Mutating a minibinder against the YjdM C-terminal domain

The target is a bacterial Protein YjdM C-terminal domain-containing protein.

Target sequence: MPRDANGSPLDSGDSVTITKDLKVKGVSSTIKRGTMVKNIRLNGNDDEIEAKLPKLGTIVIKTCFVKKA

Starting binder sequence: SDEDFEEGDEYRLLIYYKLKSDKNYKQLATYTFRAVSGGSSSSSSSSMTASQARALGRADVARYRAKLGPDYEVDYSLYLYDDKDDAVRVNN

The two are predicted to dock like this:
Amino acid sequence: MPRDANGSPLDSGDSVTITKDLKVKGVSSTIKRGTMVKNIRLNGNDDEIEAKLPKLGTIVIKTCFVKKA
Amino acid sequence: SDEDFEEGDEYRLLIYYKLKSDKNYKQLATYTFRAVSGGSSSSSSSSMTASQARALGRADVARYRAKLGPDYEVDYSLYLYDDKDDAVRVNN
Repeated sequence: MPRDANGSPLDSGDSVTITKDLKVKGVSSTIKRGTMVKNIRLNGNDDEIEAKLPKLGTIVIKTCFVKKA
Repeated sequence: SDEDFEEGDEYRLLIYYKLKSDKNYKQLATYTFRAVSGGSSSSSSSSMTASQARALGRADVARYRAKLGPDYEVDYSLYLYDDKDDAVRVNN
């Protein structure tokens, strides 16, 4: 069961906020702390989520850097 | 594109599935490989070009869709896999 940085369970379709500035490997972009990320997808790994972000495409983000909104 | 592939770095090709009625995916198969340039004349499970990895992902998705049937969704994600990176782009 994947859990956010506070230990709260995550589910597909949830919205999360990013807890620190994240450099995204594979693009020249940073996701700013506080960014709302909607409609996350769980891919079966407990330590990561997938989400589609505007102009960045689909990003895999570690769950320790998100907080359930 | 080949510019999104970090030659020499490890990549994960993840095959996952769910019932169409479910919302959460489960893993079917996971491959870890080192990225190589398109000029390589050989391939192995330990190294692949971007084109080879995408072809494997598409082939596995097609095979599992046929095996599981129409009530299932099957998909893949291809991305840089390094425990030092906090976020990575999927490069299907």

All structures and outcomes here come from computed predictions of the interface, not from measurements.

1. What does R89K, in the binder's fourth strand, do to the starting design? Prediction: It is predicted to improve binding. Both arginine and lysine form a backbone hydrogen bond with target K25 and lie against target V27 and I59. Lysine also touches target G26 and hydrogen-bonds to the backbone of target L56, so its slimmer tip probably fits this spot better. R89K is carried forward.

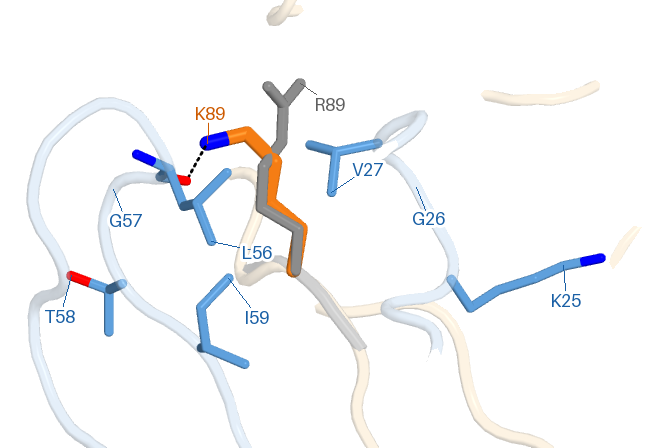
R89K, with the old side chain in gray, the new one in orange, and target residues including K25, G26, V27, L56 and I59 in blue. Each close-up shows one of several predicted models, with close polar atoms joined by dashes; the description keeps to bonds found in a majority of the models.

2. How does the neighboring mutation V88R fare? Prediction: This mutant scores below the best design so far. Valine rests against target K25 and V60. Arginine keeps the backbone pairing with target V60 but trades that packing for a salt bridge to target E48. A compact, strand-favoring side chain seems worth more here than the added charge pair, and V88 stays.

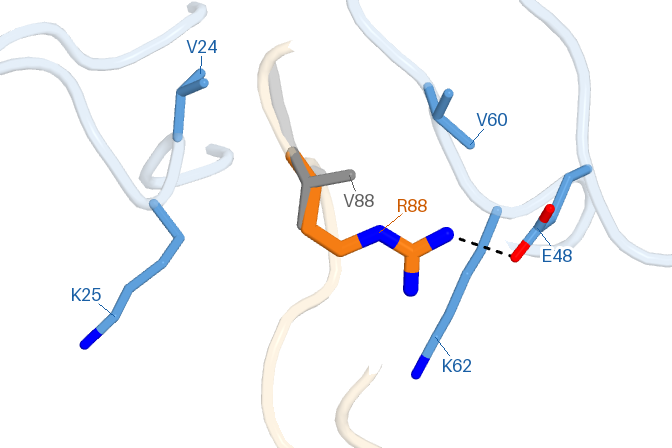
V88R beside target K25, E48 and V60.

3. What happens with D75Q, in the binder's third strand? Prediction: The mutant scores about level with the best design so far. The salt bridge to target R41 becomes a hydrogen bond, and binder A87 loses contact with target L22. A neutral polar partner for the arginine appears adequate at this position, but with nothing gained, D75 remains.

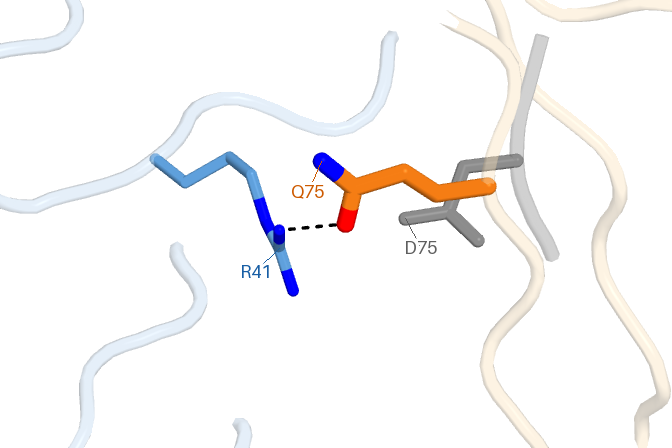
D75Q next to target R41.

4. What follows from S77Q, further along that strand? Prediction: It is predicted to impair binding severely. Serine hydrogen-bonds to target E50, while glutamine reaches both E50 and target N43. However, binder Y16 no longer leans on target R41, binder D75 loses its salt bridge to that arginine, and binder A87 leaves target L22. The longer side chain may make its extra bond by crowding its neighbors. S77 is retained.

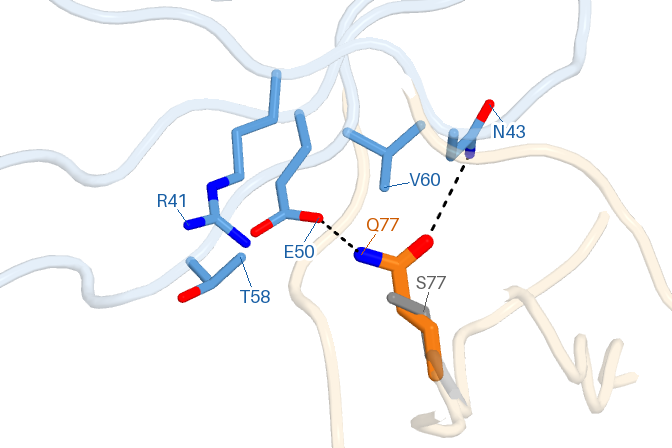
S77Q among target R41, N43 and E50.

5. How does the binder respond to D2N/Y16D? Prediction: The pair is predicted to boost binding. Binder position 2, in a loop, has no steady target contact in either form. In the first strand, Y16 hydrogen-bonds to target R41 and lies against both it and target N43. Aspartate instead forms a salt bridge with R41, although it sits near the like charge of target E50. Binder Y79 also gains packing against target E48. The new salt bridge may contribute, but neither mutation is tested alone. Both are carried forward.

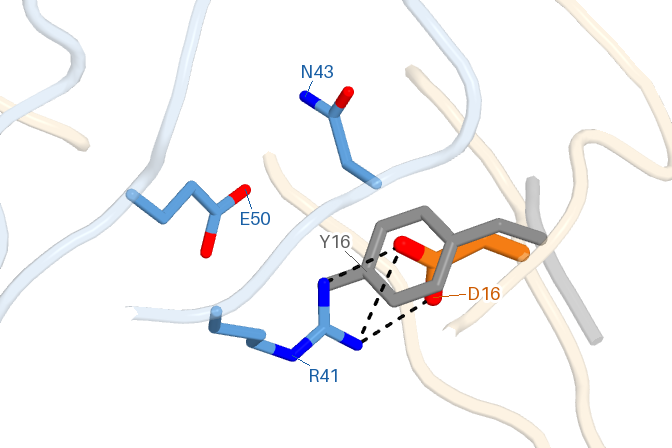
Y16D with target R41, N43 and E50.

6. What is the effect of D16Y/V88R? Prediction: The mutant scores far below the best design so far. Restoring tyrosine exchanges the salt bridge to target R41 for the earlier hydrogen bond and packing. Binder R88 again pairs with target E48 and gives up valine's contact with target K25. The result agrees with mutants 2 and 5, though each mutation's share is unknown. Neither is kept.

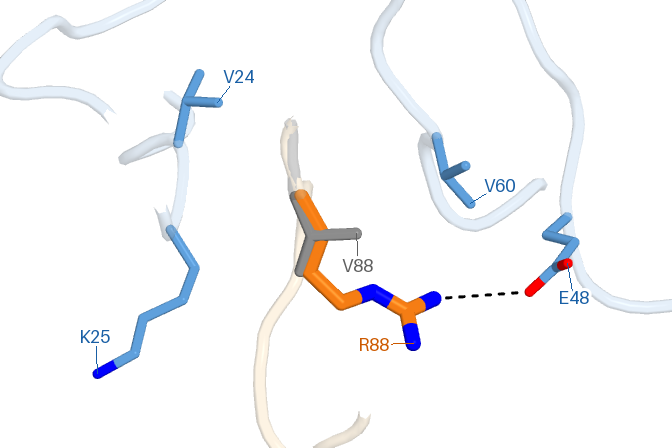
V88R near target V24, K25, E48 and V60.

7. Where does K26G/K89F leave the design? Prediction: It underperforms badly in silico. Binder K26, in the second strand, only grazes target N43 and G44, whereas binder K89 nestles against target G26, V27 and I59. The mutant cannot be placed reliably on the target, so its contacts offer no explanation. Glycine might loosen the strand, or phenylalanine might fit poorly. Both lysines stay.

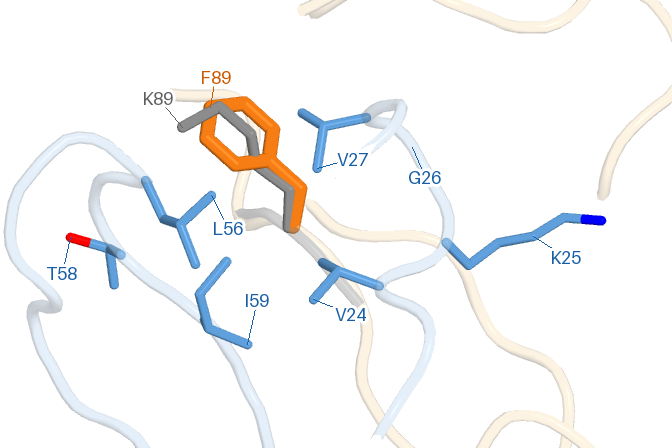
K89F with target G26, V27, L56 and I59.

8. What comes of N24D/Y79E? Prediction: These mutations are predicted to diminish binding sharply. Binder N24 hydrogen-bonds from its loop to target D11 and S12, and binder Y79, in the third strand, bonds to target E48 and touches target V60. No dependable bound arrangement emerges for the mutant. Each mutation would put a negative charge beside an acidic target residue, so repulsion is plausible at either site. The pair is dropped.

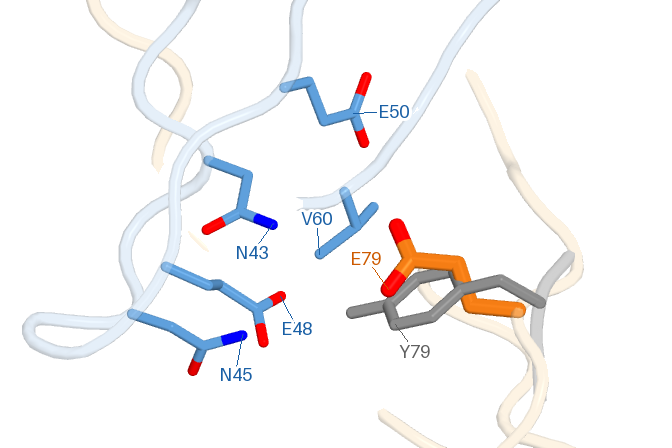
Y79E laid onto the earlier design's pose, near target N43, E48, E50 and V60.

9. How do the loop mutations Y25W/D86E compare with the best design so far? Prediction: Together they score far below it. Binder Y25 lies against target R41 and N43 and pairs its backbone with target L42 and G44. Binder D86 forms a salt bridge with target K20 while tucked against target L22 and F65. The mutant's placement is uncertain, so no particular lost contact can be blamed. Both replacements add bulk while keeping similar chemistry, suggesting that size matters at one site at least. Neither is adopted.

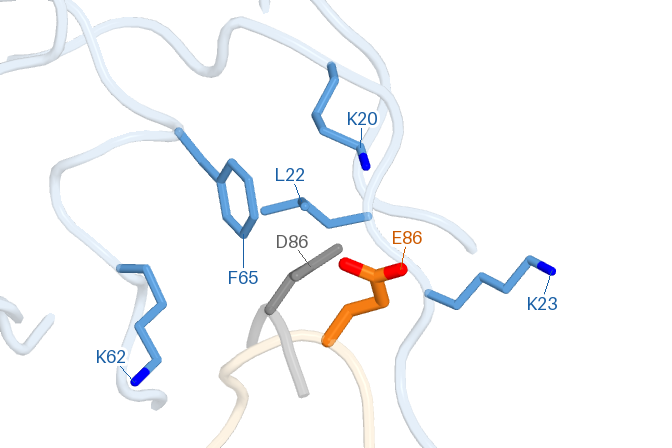
D86E beside target K20, L22, K62 and F65.

10. What does D16R/K89W do? Prediction: It is predicted to impair binding greatly. Binder residue 16 switches its salt bridge from target R41 to target E50. Tryptophan keeps the hydrogen bonds of binder position 89 but loses contact with target I59. Elsewhere, binder K23 loses its bond to target S12, and binder Y25 loses its contacts with target R41 and L42. A positive charge beside R41 may unsettle that binder loop, though the bulky tryptophan could also be responsible. D16 and K89 remain.

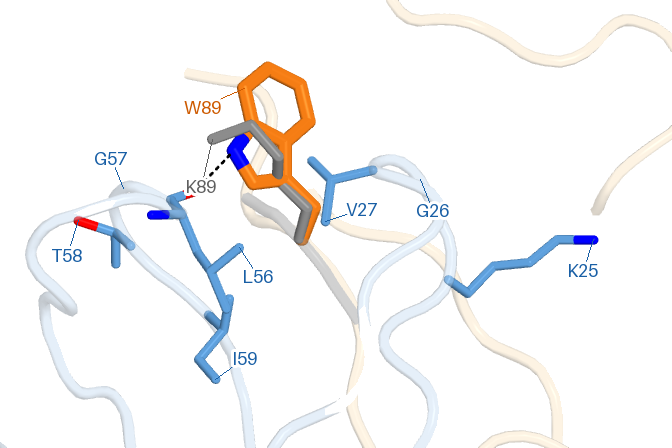
K89W among target K25, G26, V27, L56 and I59.

11. What is the result of Q27N/D86F? Prediction: This mutant underperforms in silico by a wide margin. The shorter binder N27 loses the hydrogen bond to target N45. Binder F86 lies against target K23 and V24, giving up aspartate's contacts with target K20, L22, K62 and F65. The binder shifts, and despite some new contacts, its L14 leaves target N43 and its D16 loses the salt bridge to target R41. One or both original residues probably help hold the binder in position, and both stay.

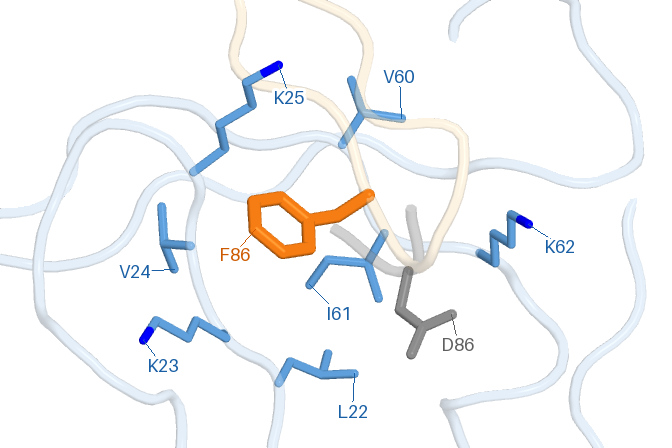
D86F with target L22, K23, V24 and K62.

12. How does Y79F/K89R perform? Prediction: It scores far below the best design so far. Without the hydroxyl, binder residue 79 still touches target V60 but loses its hydrogen bond and packing with target E48. Binder R89 gives up the contacts with target G26 and L56 gained in mutant 1. That reversal probably costs something, and the missing hydroxyl may add to it. The pair is discarded.

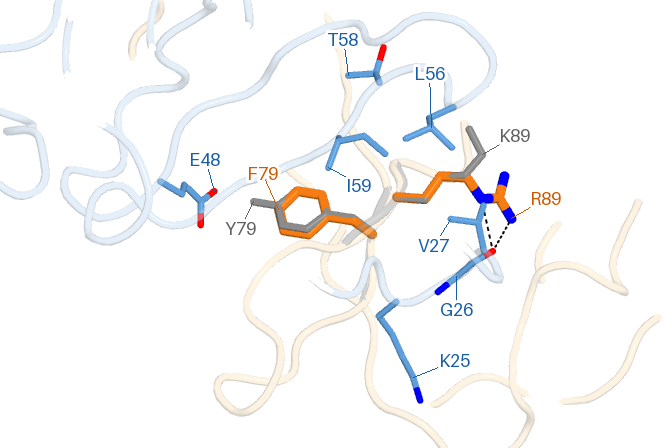
K89R and Y79F with target G26, V27, E48, L56 and I59.

13. What happens with L80A, in the binder's third strand? Prediction: It outperforms the best design so far in silico. Alanine touches target K25 just as leucine does, and binder D9 gains a salt bridge to that lysine. The smaller side chain may leave room for the charges to meet, an example of a mutation acting through another residue. L80A is carried forward.

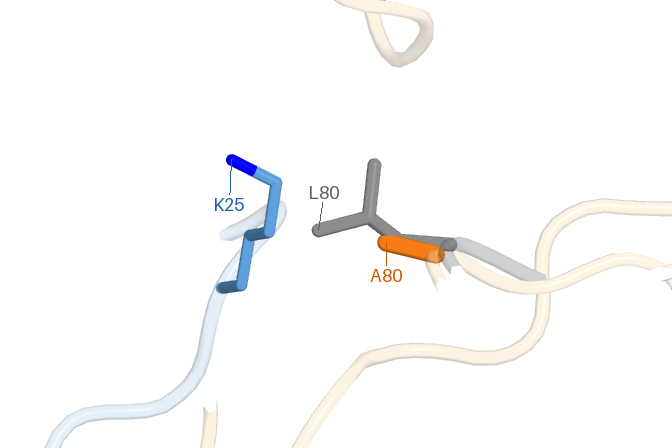
L80A next to target K25.

14. What does D9M/D75T bring? Prediction: The pair is predicted to diminish binding. In the binder's first strand, M9 merely rests against target K25 where aspartate forms a salt bridge. Binder T75 replaces the salt bridge to target R41 with a hydrogen bond. New contacts, including a salt bridge from binder E6 to target K25, apparently do not compensate. Since D75Q is tolerated, the cost may lie at position 9 or in threonine's shape. Both aspartates are retained.

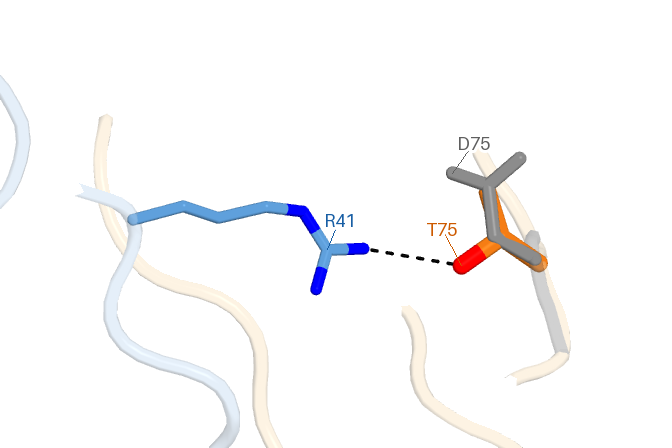
D75T beside target R41.

15. How does D16M/Y25H fare? Prediction: Predicted binding is essentially unchanged. Binder M16 touches target N43 instead of pairing with target R41. Binder H25 still lies against R41 but loses tyrosine's contact with N43 and its backbone bonds to target L42 and G44. Binder A87 swaps contact with target L22 for target I61. The contacts do not readily explain the tie, but the salt bridge from position 16 seems dispensable in this combination. D16 and Y25 stay.

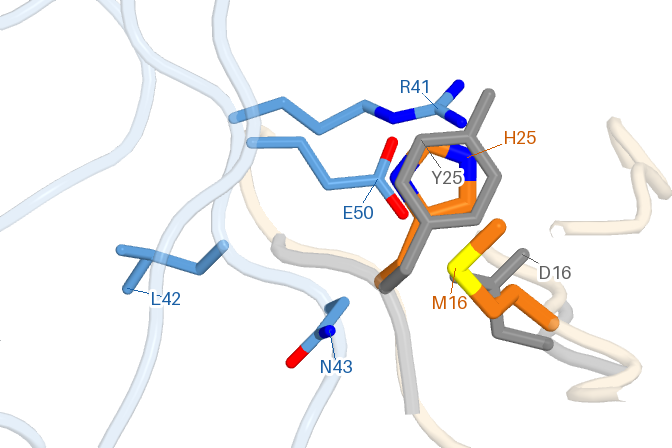
Y25H and D16M with target R41, L42, N43 and E50.

16. What is the effect of Y79I? Prediction: It is predicted to impair binding heavily. Isoleucine keeps the contact with target V60 but cannot hydrogen-bond to target E48 through its side chain, and binder S77 loses its bond to target E50. Together with the mutants containing Y79E and Y79F, this suggests that the site favors tyrosine's pairing of a nonpolar ring with a hydrogen-bond donor. Y79 is kept.

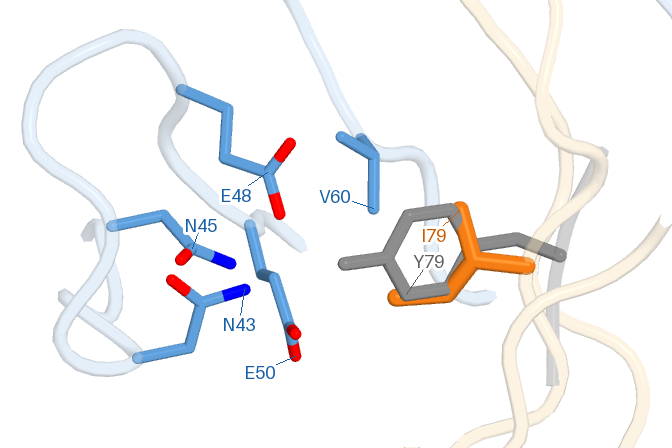
Y79I among target N43, E48, E50 and V60.

17. What follows from L14F, in the binder's first strand? Prediction: The mutant scores far below the best design so far. Leucine sits against target N43, while the phenylalanine mutant yields no trustworthy model of the complex. The rigid ring may be too large for this space, but there are no reliable new contacts to confirm that. L14 remains.

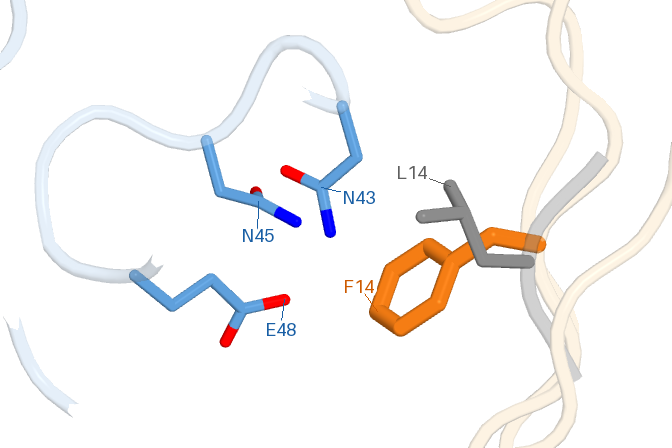
L14F laid onto the earlier design's pose, near target N43, N45 and E48.

18. What do the loop mutations S45E/D82Y do? Prediction: They are predicted to improve binding. Binder residue 45 makes no lasting target contact before or after. Binder D82 only brushes target K62, whereas tyrosine lies against target K25, V60 and K62, hydrogen-bonds to target E48 and makes a backbone hydrogen bond to K62. Binder Y79 gains a bond to target N43 and binder D85 a salt bridge to target K23, while binder A87 leaves target L22. Tyrosine covering this surface is a plausible explanation, although no mutant separates it from S45E. Both are kept.

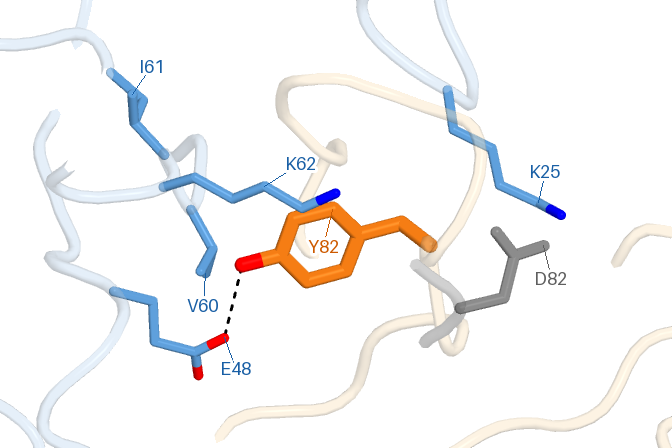
D82Y with target K25, E48, V60 and K62.

The best design overall is mutant 18, which carries D2N/Y16D/S45E/L80A/D82Y/R89K. It scores far above the starting design, and its interface is predicted with confidence.

Final binder sequence: SNEDFEEGDEYRLLIDYKLKSDKNYKQLATYTFRAVSGGSSSSSESSMTASQARALGRADVARYRAKLGPDYEVDYSLYAYYDKDDAVKVNN

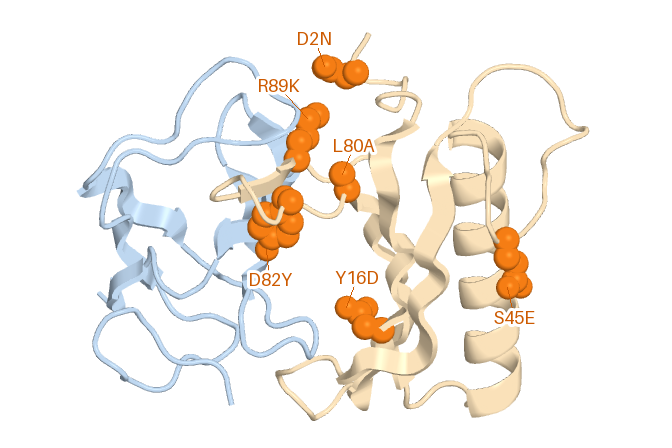
The whole final complex, with the target in pale blue, the binder in pale orange, and side chains that differ from the start as orange spheres.

The predictions favor a binder whose residues 86 to 90 pair backbone to backbone with target K23, K25, T58, V60 and K62. Along that binder stretch, they favor aspartate at 86 for target K20, compact valine at 88, and lysine at 89 to reach the backbone of target L56. Tyrosines at binder 79 and 82 suit the patch where acidic target E48 adjoins nonpolar V60, and a small residue at binder 80 appears to let binder D9 reach target K25.

Around target R41, N43 and E50, the predictions favor leucine at binder 14 and a short polar serine at 77. Aspartates at binder 16 and 75 complement target R41, though glutamine at 75 does about as well, as does methionine at 16 alongside histidine at 25. Binder residues 23 to 25 and 27 extend the interface with polar contacts to target D11, S12, L42, G44 and N45.

The predictions argue most directly against the binder mutations L14F, S77Q, Y79I and V88R, even where these add a hydrogen bond or salt bridge. Less certainly, because the evidence comes from paired mutations, they disfavor aromatic residues at binder 89, larger residues at binder 86, and acids at binder 24 and 79, which face target D11 and E48.